# Nanobody variants against a DUF1878 domain-containing protein

The target is a DUF1878 domain-containing protein from Bacilli, possibly a single domain of it: MLRLKSEELITLLYHLSIMRKPFKKGIKKKHSKAEVKDFVATYQSILDKLEEVDQEAELHEINLENDEIELLRSFLPWYIGELEAEINEEQQQGLDILKTINHMLLIPA

The starting binder is a 114-residue nanobody: QVQLVESGGGLVQAGGSLRLSCAASGSRLPFPSMGWYRQAPGKQRELVAAIDIYGNIEYADSVKGRFTLSRDNAKNTVYLQMNSLKPEDTAVYYCNVERVRDYWGQGTQVTVSS

Predicted starting complex, target first:
Amino acid sequence: MLRLKSEELITLLYHLSIMRKPFKKGIKKKHSKAEVKDFVATYQSILDKLEEVDQEAELHEINLENDEIELLRSFLPWYIGELEAEINEEQQQGLDILKTINHMLLIPA
Amino acid sequence: QVQLVESGGGLVQAGGSLRLSCAASGSRLPFPSMGWYRQAPGKQRELVAAIDIYGNIEYADSVKGRFTLSRDNAKNTVYLQMNSLKPEDTAVYYCNVERVRDYWGQGTQVTVSS
């Protein structure tokens, strides 16, 4: 279970949303059509769960399946590295938030 | 739910102008991409103009210099100013916004008579 403050949820949703199409393009290069379909479905399921939250709440509990957790554990360290190479000061808060979320995913239940 | 309200289409003579508007409602969350596509009878839907989160705008080659896309972030609204209209611009214009999926408007007819 991932517990996100509103700021953390918005940040994660935003970055996963902008990467939705690039993610599919990237995995097509390395995976079979069937595997790509599964990864895309897992990615989309994460996006849908983040969108379905009560936008008025300050704390959100997101119930991720094991394959969704594993996808995020693979994606976020890579994406954070890409951002560190390119980020400006206006985006630094978002980068710090993504690092916090990545740390949450590494902590055992 | 996300809802898109399109306006501004209609009939106009060649050389005229129209301004399309699309307001995204039902969510206070930002959209990383907003823009317009069009589809003429017998043709595939094509990009007209889209603006990303950084303010970068992509235009189809056929509309560059004639169409201008702009966004009002406070209203989650995107505008397409269409100048020097040609009969070839006749199409149904669709608002598109992207977040967890692509969201599409119902379409607005633009007809340019010679």

The site is mostly helical. On the target it comprises nonpolar L9, I10, L13, I18, L47 and L50, polar Y14, S17 and Q44, basic R20 and K21, and acidic D48 and E51, with V53, Q55 and E56 in a loop.

All structures and binding effects here come from prediction, not measurement. Numbering runs sequentially along each chain and follows no antibody scheme. Changes are always in the binder, and each variant is built on and compared with the incumbent, the best design so far.

## Around target Y14, R20 and K21

The variant with I to Y at position 53 and D to G at position 102 is predicted to be a poorer binder. In the incumbent, I53 of CDR2 packs against target Y14, and D102 of CDR3 forms salt bridges with target R20 and K21. The variant has no reliable pose. Glycine cannot keep those bridges, though the bulkier tyrosine may also contribute.

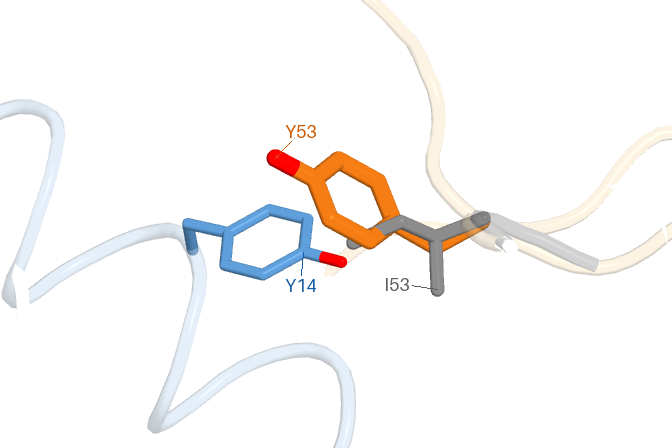
I to Y at position 53, overlaid on the incumbent's pose near target Y14, with the old side chain gray, the new one orange and target residues blue. Each close-up shows one of several predicted models, with close polar atoms joined by dashes; the text counts only contacts that most of the models share.

Following I to M at position 53, again with D to G at position 102, the binder is expected to bind more weakly. Methionine is a flexible, nonpolar partner for target Y14, yet the placement remains uncertain. The shared loss of aspartate is a plausible cause.

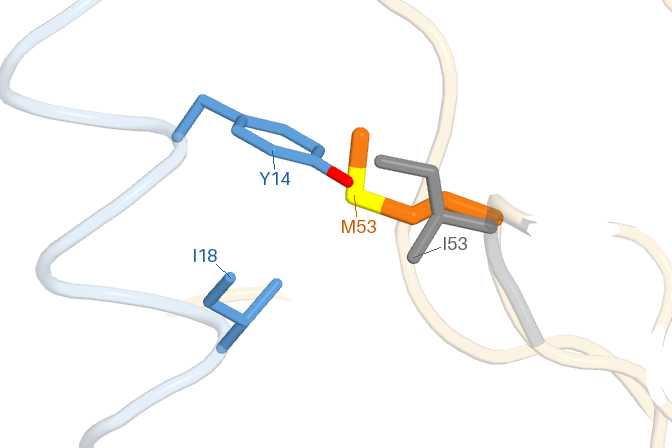
I to M at position 53, overlaid on the incumbent's pose near target Y14 and I18.

R to S at position 28 with D to N at position 102 is predicted to leave the binder less able to bind. R28 in CDR1 makes a backbone hydrogen bond to target Q55 and a salt bridge with E56. No dependable pose emerges, perhaps because both changes remove a charged partner for the target.

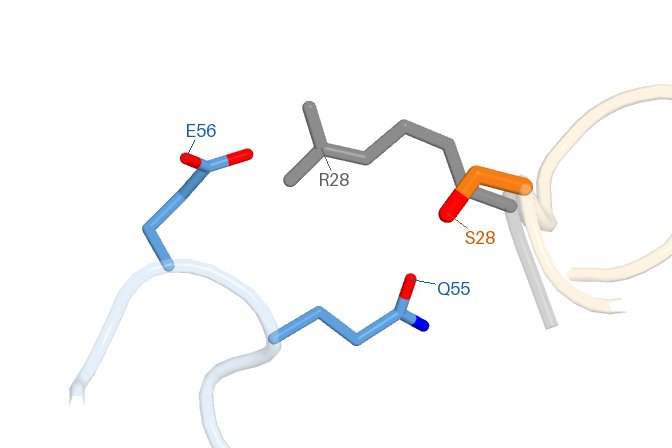
R to S at position 28, overlaid on the incumbent's pose near target Q55 and E56.

The sequence containing P to L at position 32 and D to E at position 102 is modelled to bind more loosely. Binder P32 rests on target Y14 and I18, and the variant's contacts cannot be assigned. Leucine gives up proline's backbone constraint, while glutamate keeps the charge but reaches farther. Either could disturb the fit.

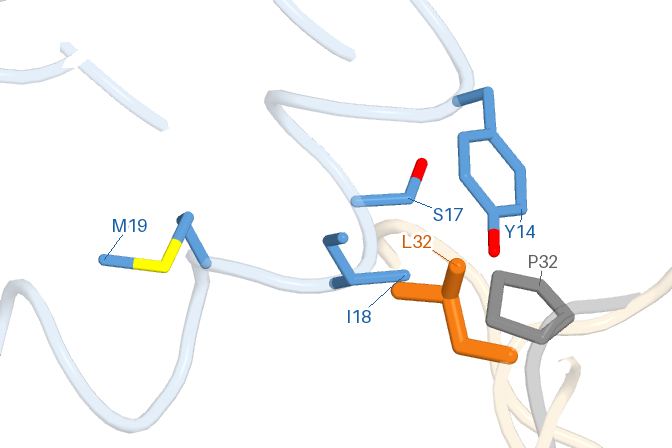
P to L at position 32, overlaid on the incumbent's pose near target Y14, S17, I18 and M19.

## CDR1 and target Q55

Predicted binding after R to T at position 28 and L to F at position 29 is better than the incumbent's. Binder L29 touches target I10 and Q55, and F29 extends that packing to L9, L13 and V53. T28 loses the E56 salt bridge but keeps the backbone bond to Q55 and adds further hydrogen bonding to it. The ring's broader nonpolar contact is the likely gain, although neither change is tested alone. This variant becomes the incumbent.

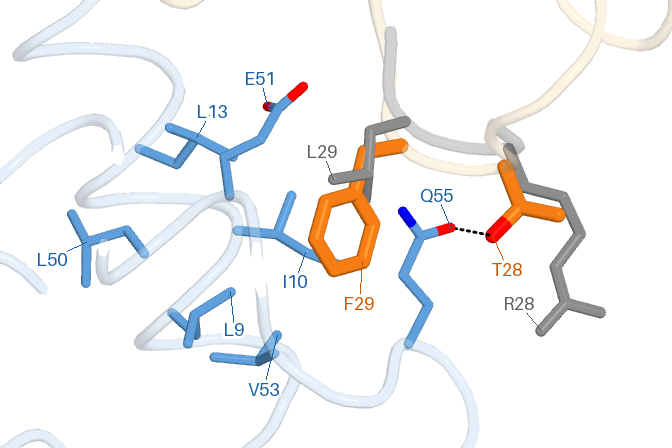
L to F at position 29 and R to T at position 28, with target L9, I10, L13, V53 and Q55 among the residues drawn.

With S to N at position 27 and D to E at position 102, the modelled complex seems much more loosely bound. In the incumbent, S27 hydrogen bonds to target Q55 and D102 pairs with R20 and K21. Both replacements could in principle do the same, but no trustworthy pose results. Their extra length may matter.

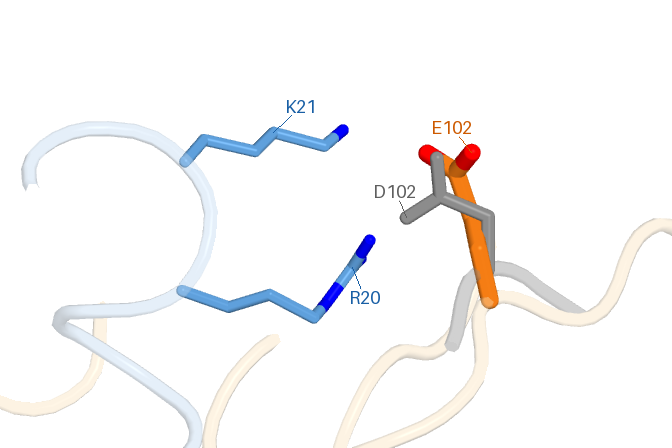
D to E at position 102, overlaid on the incumbent's pose near target R20 and K21.

The variant with T to I at position 28 and Y to W at position 54 is predicted to be a weaker binder. I28 keeps the backbone bond to target Q55, but packing replaces threonine's other hydrogen bond. Binder Y54 only grazes target Y14 and E90, and W54 likewise grazes Y14 and Q91. Losing the hydroxyl beside a polar glutamine may explain the decline.

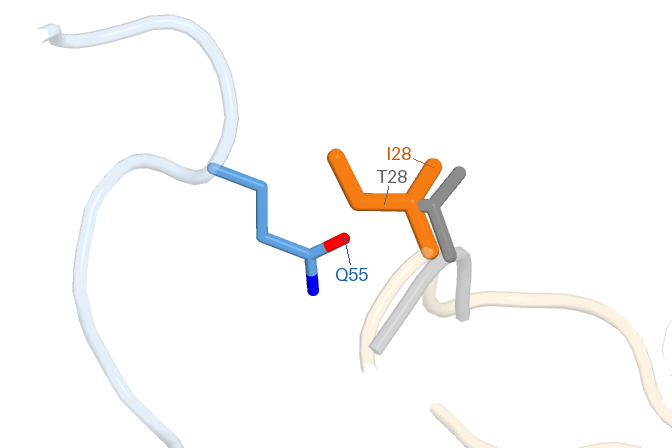
T to I at position 28, beside target Q55.

## The nonpolar surfaces

Following F to H at position 29 and R to N at position 99, the binder is expected to bind far more weakly. F29 covers the target patch around L9, I10 and L13. R99 of CDR3 packs on target L13, bonds to S17 through the backbone and forms a salt bridge with E51. The variant's position is unresolved. Histidine is probably too polar for the patch, and asparagine lacks arginine's reach and charge.

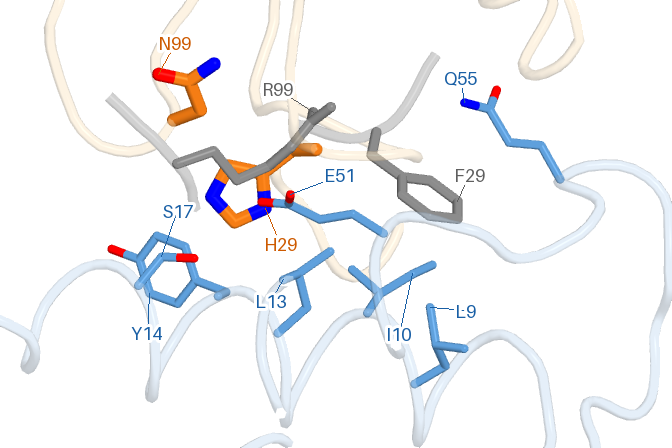
F to H at position 29 and R to N at position 99, with target L9, I10, L13, S17 and E51 among the residues drawn.

F to Q at position 29 with V to E at position 100 is predicted to leave the binder much less able to bind. Binder V100 packs against target L47 and E51 and makes a backbone bond to Q44. No convincing pose is found. Both changes make a packing residue polar, and E100 could also be repelled by target E51.

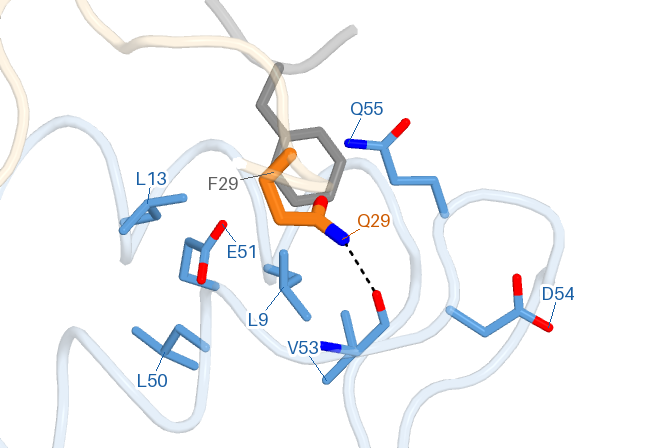
F to Q at position 29, with target L9, L13, V53 and Q55 among the residues drawn.

The sequence containing P to S at position 30 and I to E at position 53 is modelled to bind far more loosely. Binder P30 lies against target I10, and binder I53 against Y14. The new arrangement is uncertain, but serine may loosen CDR1, and glutamate offers a charge where the tyrosine had a nonpolar neighbour.

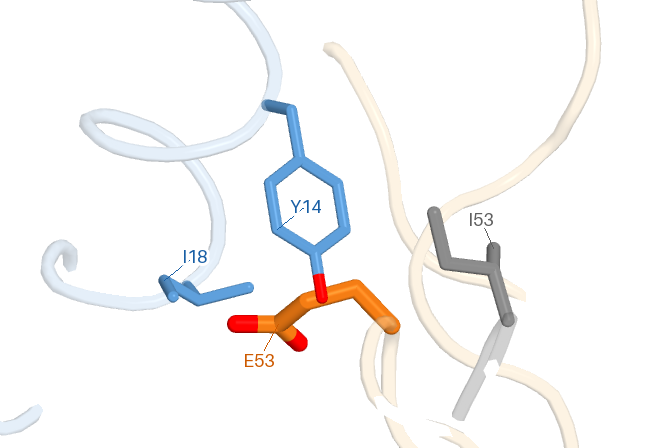
I to E at position 53, overlaid on the incumbent's pose near target Y14 and I18.

Predicted binding after S to F at position 27 and I to L at position 53 is much worse than the incumbent's. The variant cannot be placed reliably. Phenylalanine has no hydroxyl to offer target Q55, making it the more obvious suspect, though leucine's different branching could also alter packing on Y14.

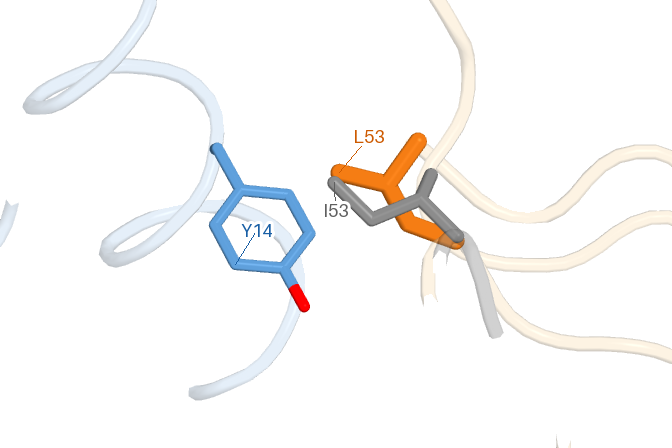
I to L at position 53, beside target Y14.

With F to L at position 29 and Y to G at position 54, the computed complex seems far more loosely bound. There is no clear pose. Leucine covered less of the target patch in the starting design, which suggests lost packing. Binder Y54 makes only glancing contact, but glycine could make CDR2 more flexible.

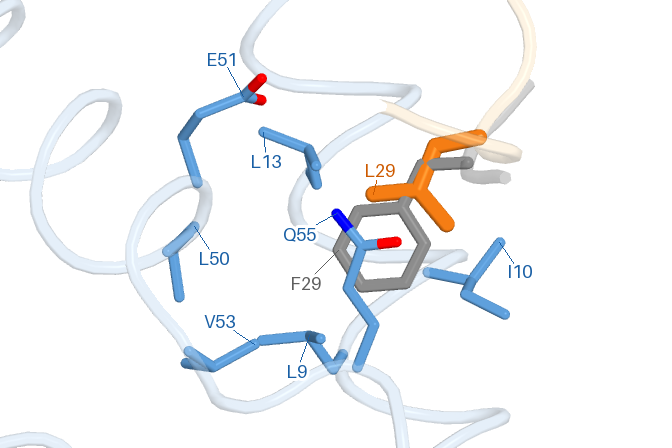
F to L at position 29, with target L9, I10, L13, V53 and Q55 among the residues drawn.

## Around target E51, Q55 and E56

The variant with S to D at position 27 and T to R at position 28 is predicted to be a greatly improved binder. D27 hydrogen bonds to target Q55, as serine does. R28 keeps the backbone bond to Q55 and gives up threonine's additional bond, but packs against E56 and restores that salt bridge. Elsewhere, binder R99 gains packing on target E51. Having the E56 bridge together with F29 plausibly helps, though aspartate's share cannot be separated. This variant becomes the incumbent.

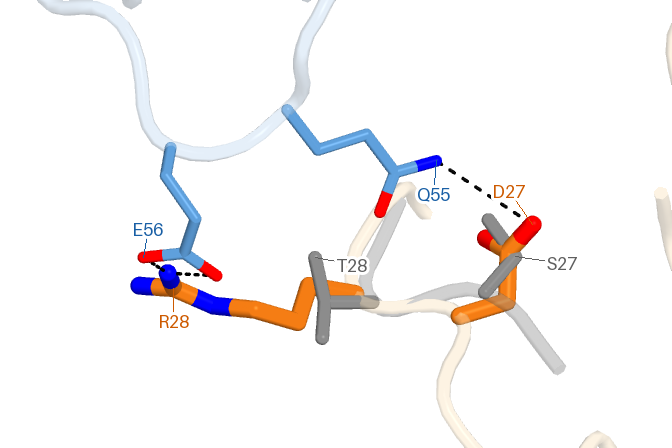
T to R at position 28 and S to D at position 27, beside target Q55 and E56.

Following R to S at position 28 and R to K at position 99, the binder is expected to bind much more weakly. Its placement is unreliable. Serine cannot form the salt bridge with target E56. Lysine stays positive but lacks arginine's flat guanidinium group, so it may fit less well between target L13 and E51.

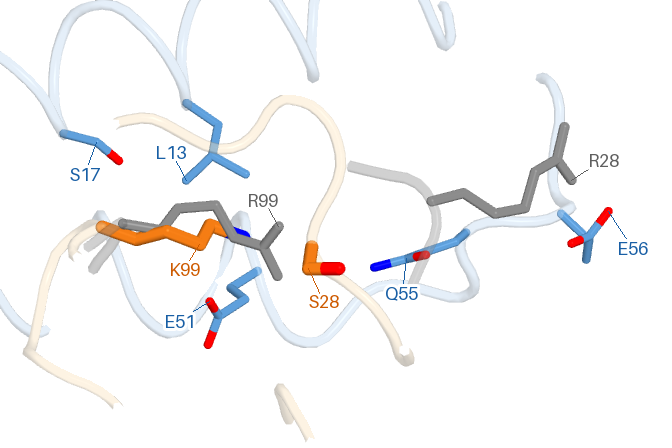
R to K at position 99 and R to S at position 28, overlaid on the incumbent's pose near target L13, S17, E51, Q55 and E56.

F to L at position 29 with D to E at position 102 is predicted to leave the binder far less able to bind. No firm pose emerges. Leucine offers less surface to the target's nonpolar patch, and glutamate may misplace the charge facing R20 and K21. Both changes appear in earlier weaker variants, always with another change.

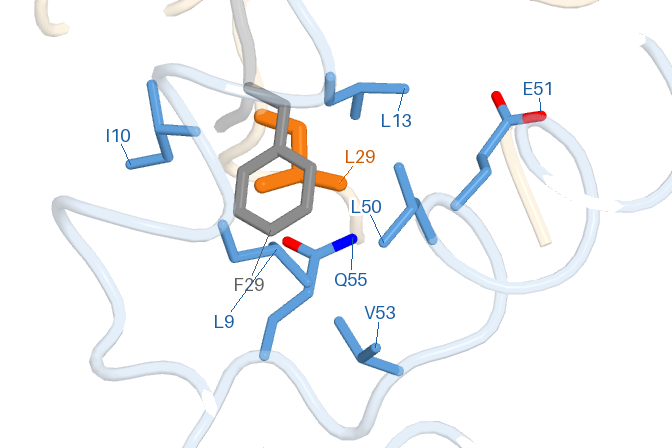
F to L at position 29, with target L9, I10, L13, V53 and Q55 among the residues drawn.

The sequence containing V to N at position 100 and Y to R at position 103 is modelled to bind much more loosely. In the incumbent, V100 packs on target L47 and E51, and Y103 hydrogen bonds to E51. The variant's contacts are undetermined. Asparagine probably suits L47 poorly, and any attraction between R103 and the target's acids does not appear to compensate.

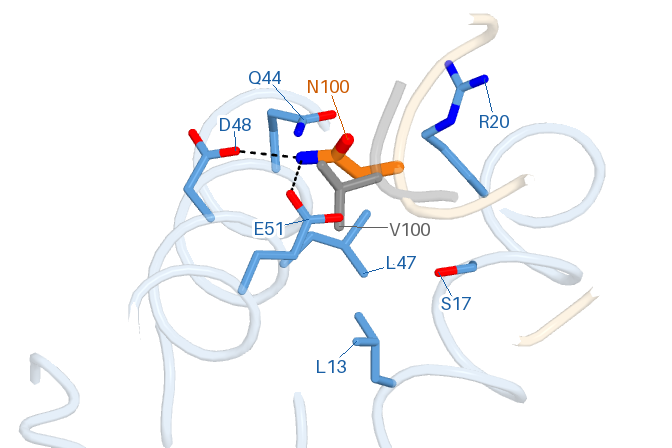
V to N at position 100, with target Q44, L47, D48 and E51 among the residues drawn.

Predicted binding after D to L at position 27 and Y to W at position 103 is far worse than the incumbent's. The pose is again doubtful. Leucine's side chain cannot hydrogen bond to target Q55, and tryptophan replaces tyrosine's hydroxyl with a larger ring system that may not meet E51 in the same way.

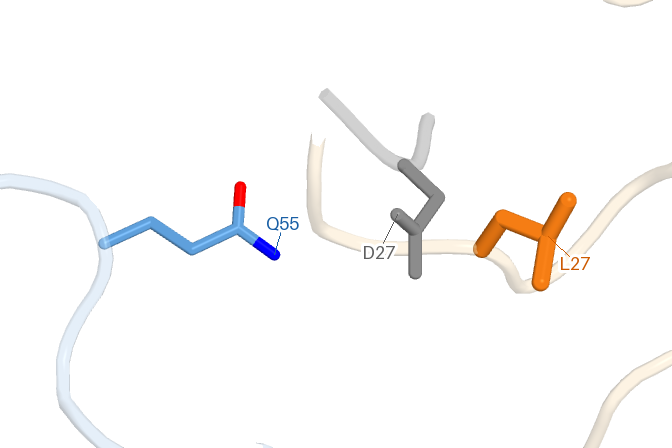
D to L at position 27, beside target Q55.

With D to N at position 27 and R to K at position 99, the modelled complex seems much more loosely bound. Both changes are conservative, and with no secure pose, contacts do not explain the size of the drop. Position 27 loses its charge, and lysine may again be a poor substitute beside target L13 and E51.

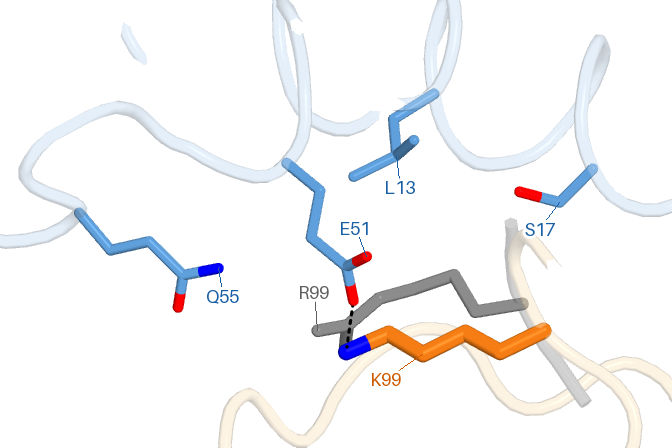
R to K at position 99, beside target L13, S17, E51 and Q55.

## What the target wants

The best design overall is the variant carrying D27, R28 and F29: QVQLVESGGGLVQAGGSLRLSCAASGDRFPFPSMGWYRQAPGKQRELVAAIDIYGNIEYADSVKGRFTLSRDNAKNTVYLQMNSLKPEDTAVYYCNVERVRDYWGQGTQVTVSS

It differs from the start only by S to D at position 27 and L to F at position 29. It is predicted to bind far better, and its modelled interface is well defined.

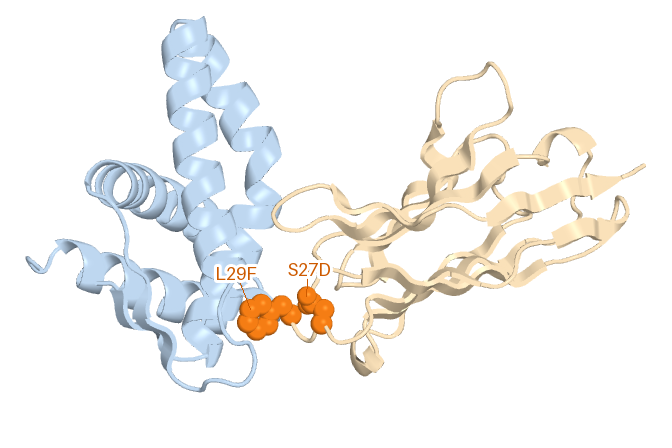
The whole final complex, with the target pale blue, the binder pale orange and the side chains that differ from the start as orange spheres.

In CDR1, the predictions favor a large nonpolar ring at position 29, covering target L9, I10, L13 and V53. Beside it they favor a short hydrogen-bonding residue at 27 for target Q55, best seen with aspartate, and arginine at 28 for E56. Binder P30, P32 and I53 supply nonpolar packing along target I10, Y14 and I18.

In CDR3, they favor complementary charges: binder E98 and D102 face the target's R20/K21 pair, R99 faces E51, and R101 faces D48. Binder V100 provides a small nonpolar partner for target L47, and Y103 a hydrogen bond to E51.

Every variant changes two positions, and E98 and R101 are never varied, so individual preferences remain inferences. Within that limit, the predictions argue against polar residues at binder positions 29, 53 and 100, nonpolar ones at 27, and replacing R99 or D102, even with a residue of the same charge.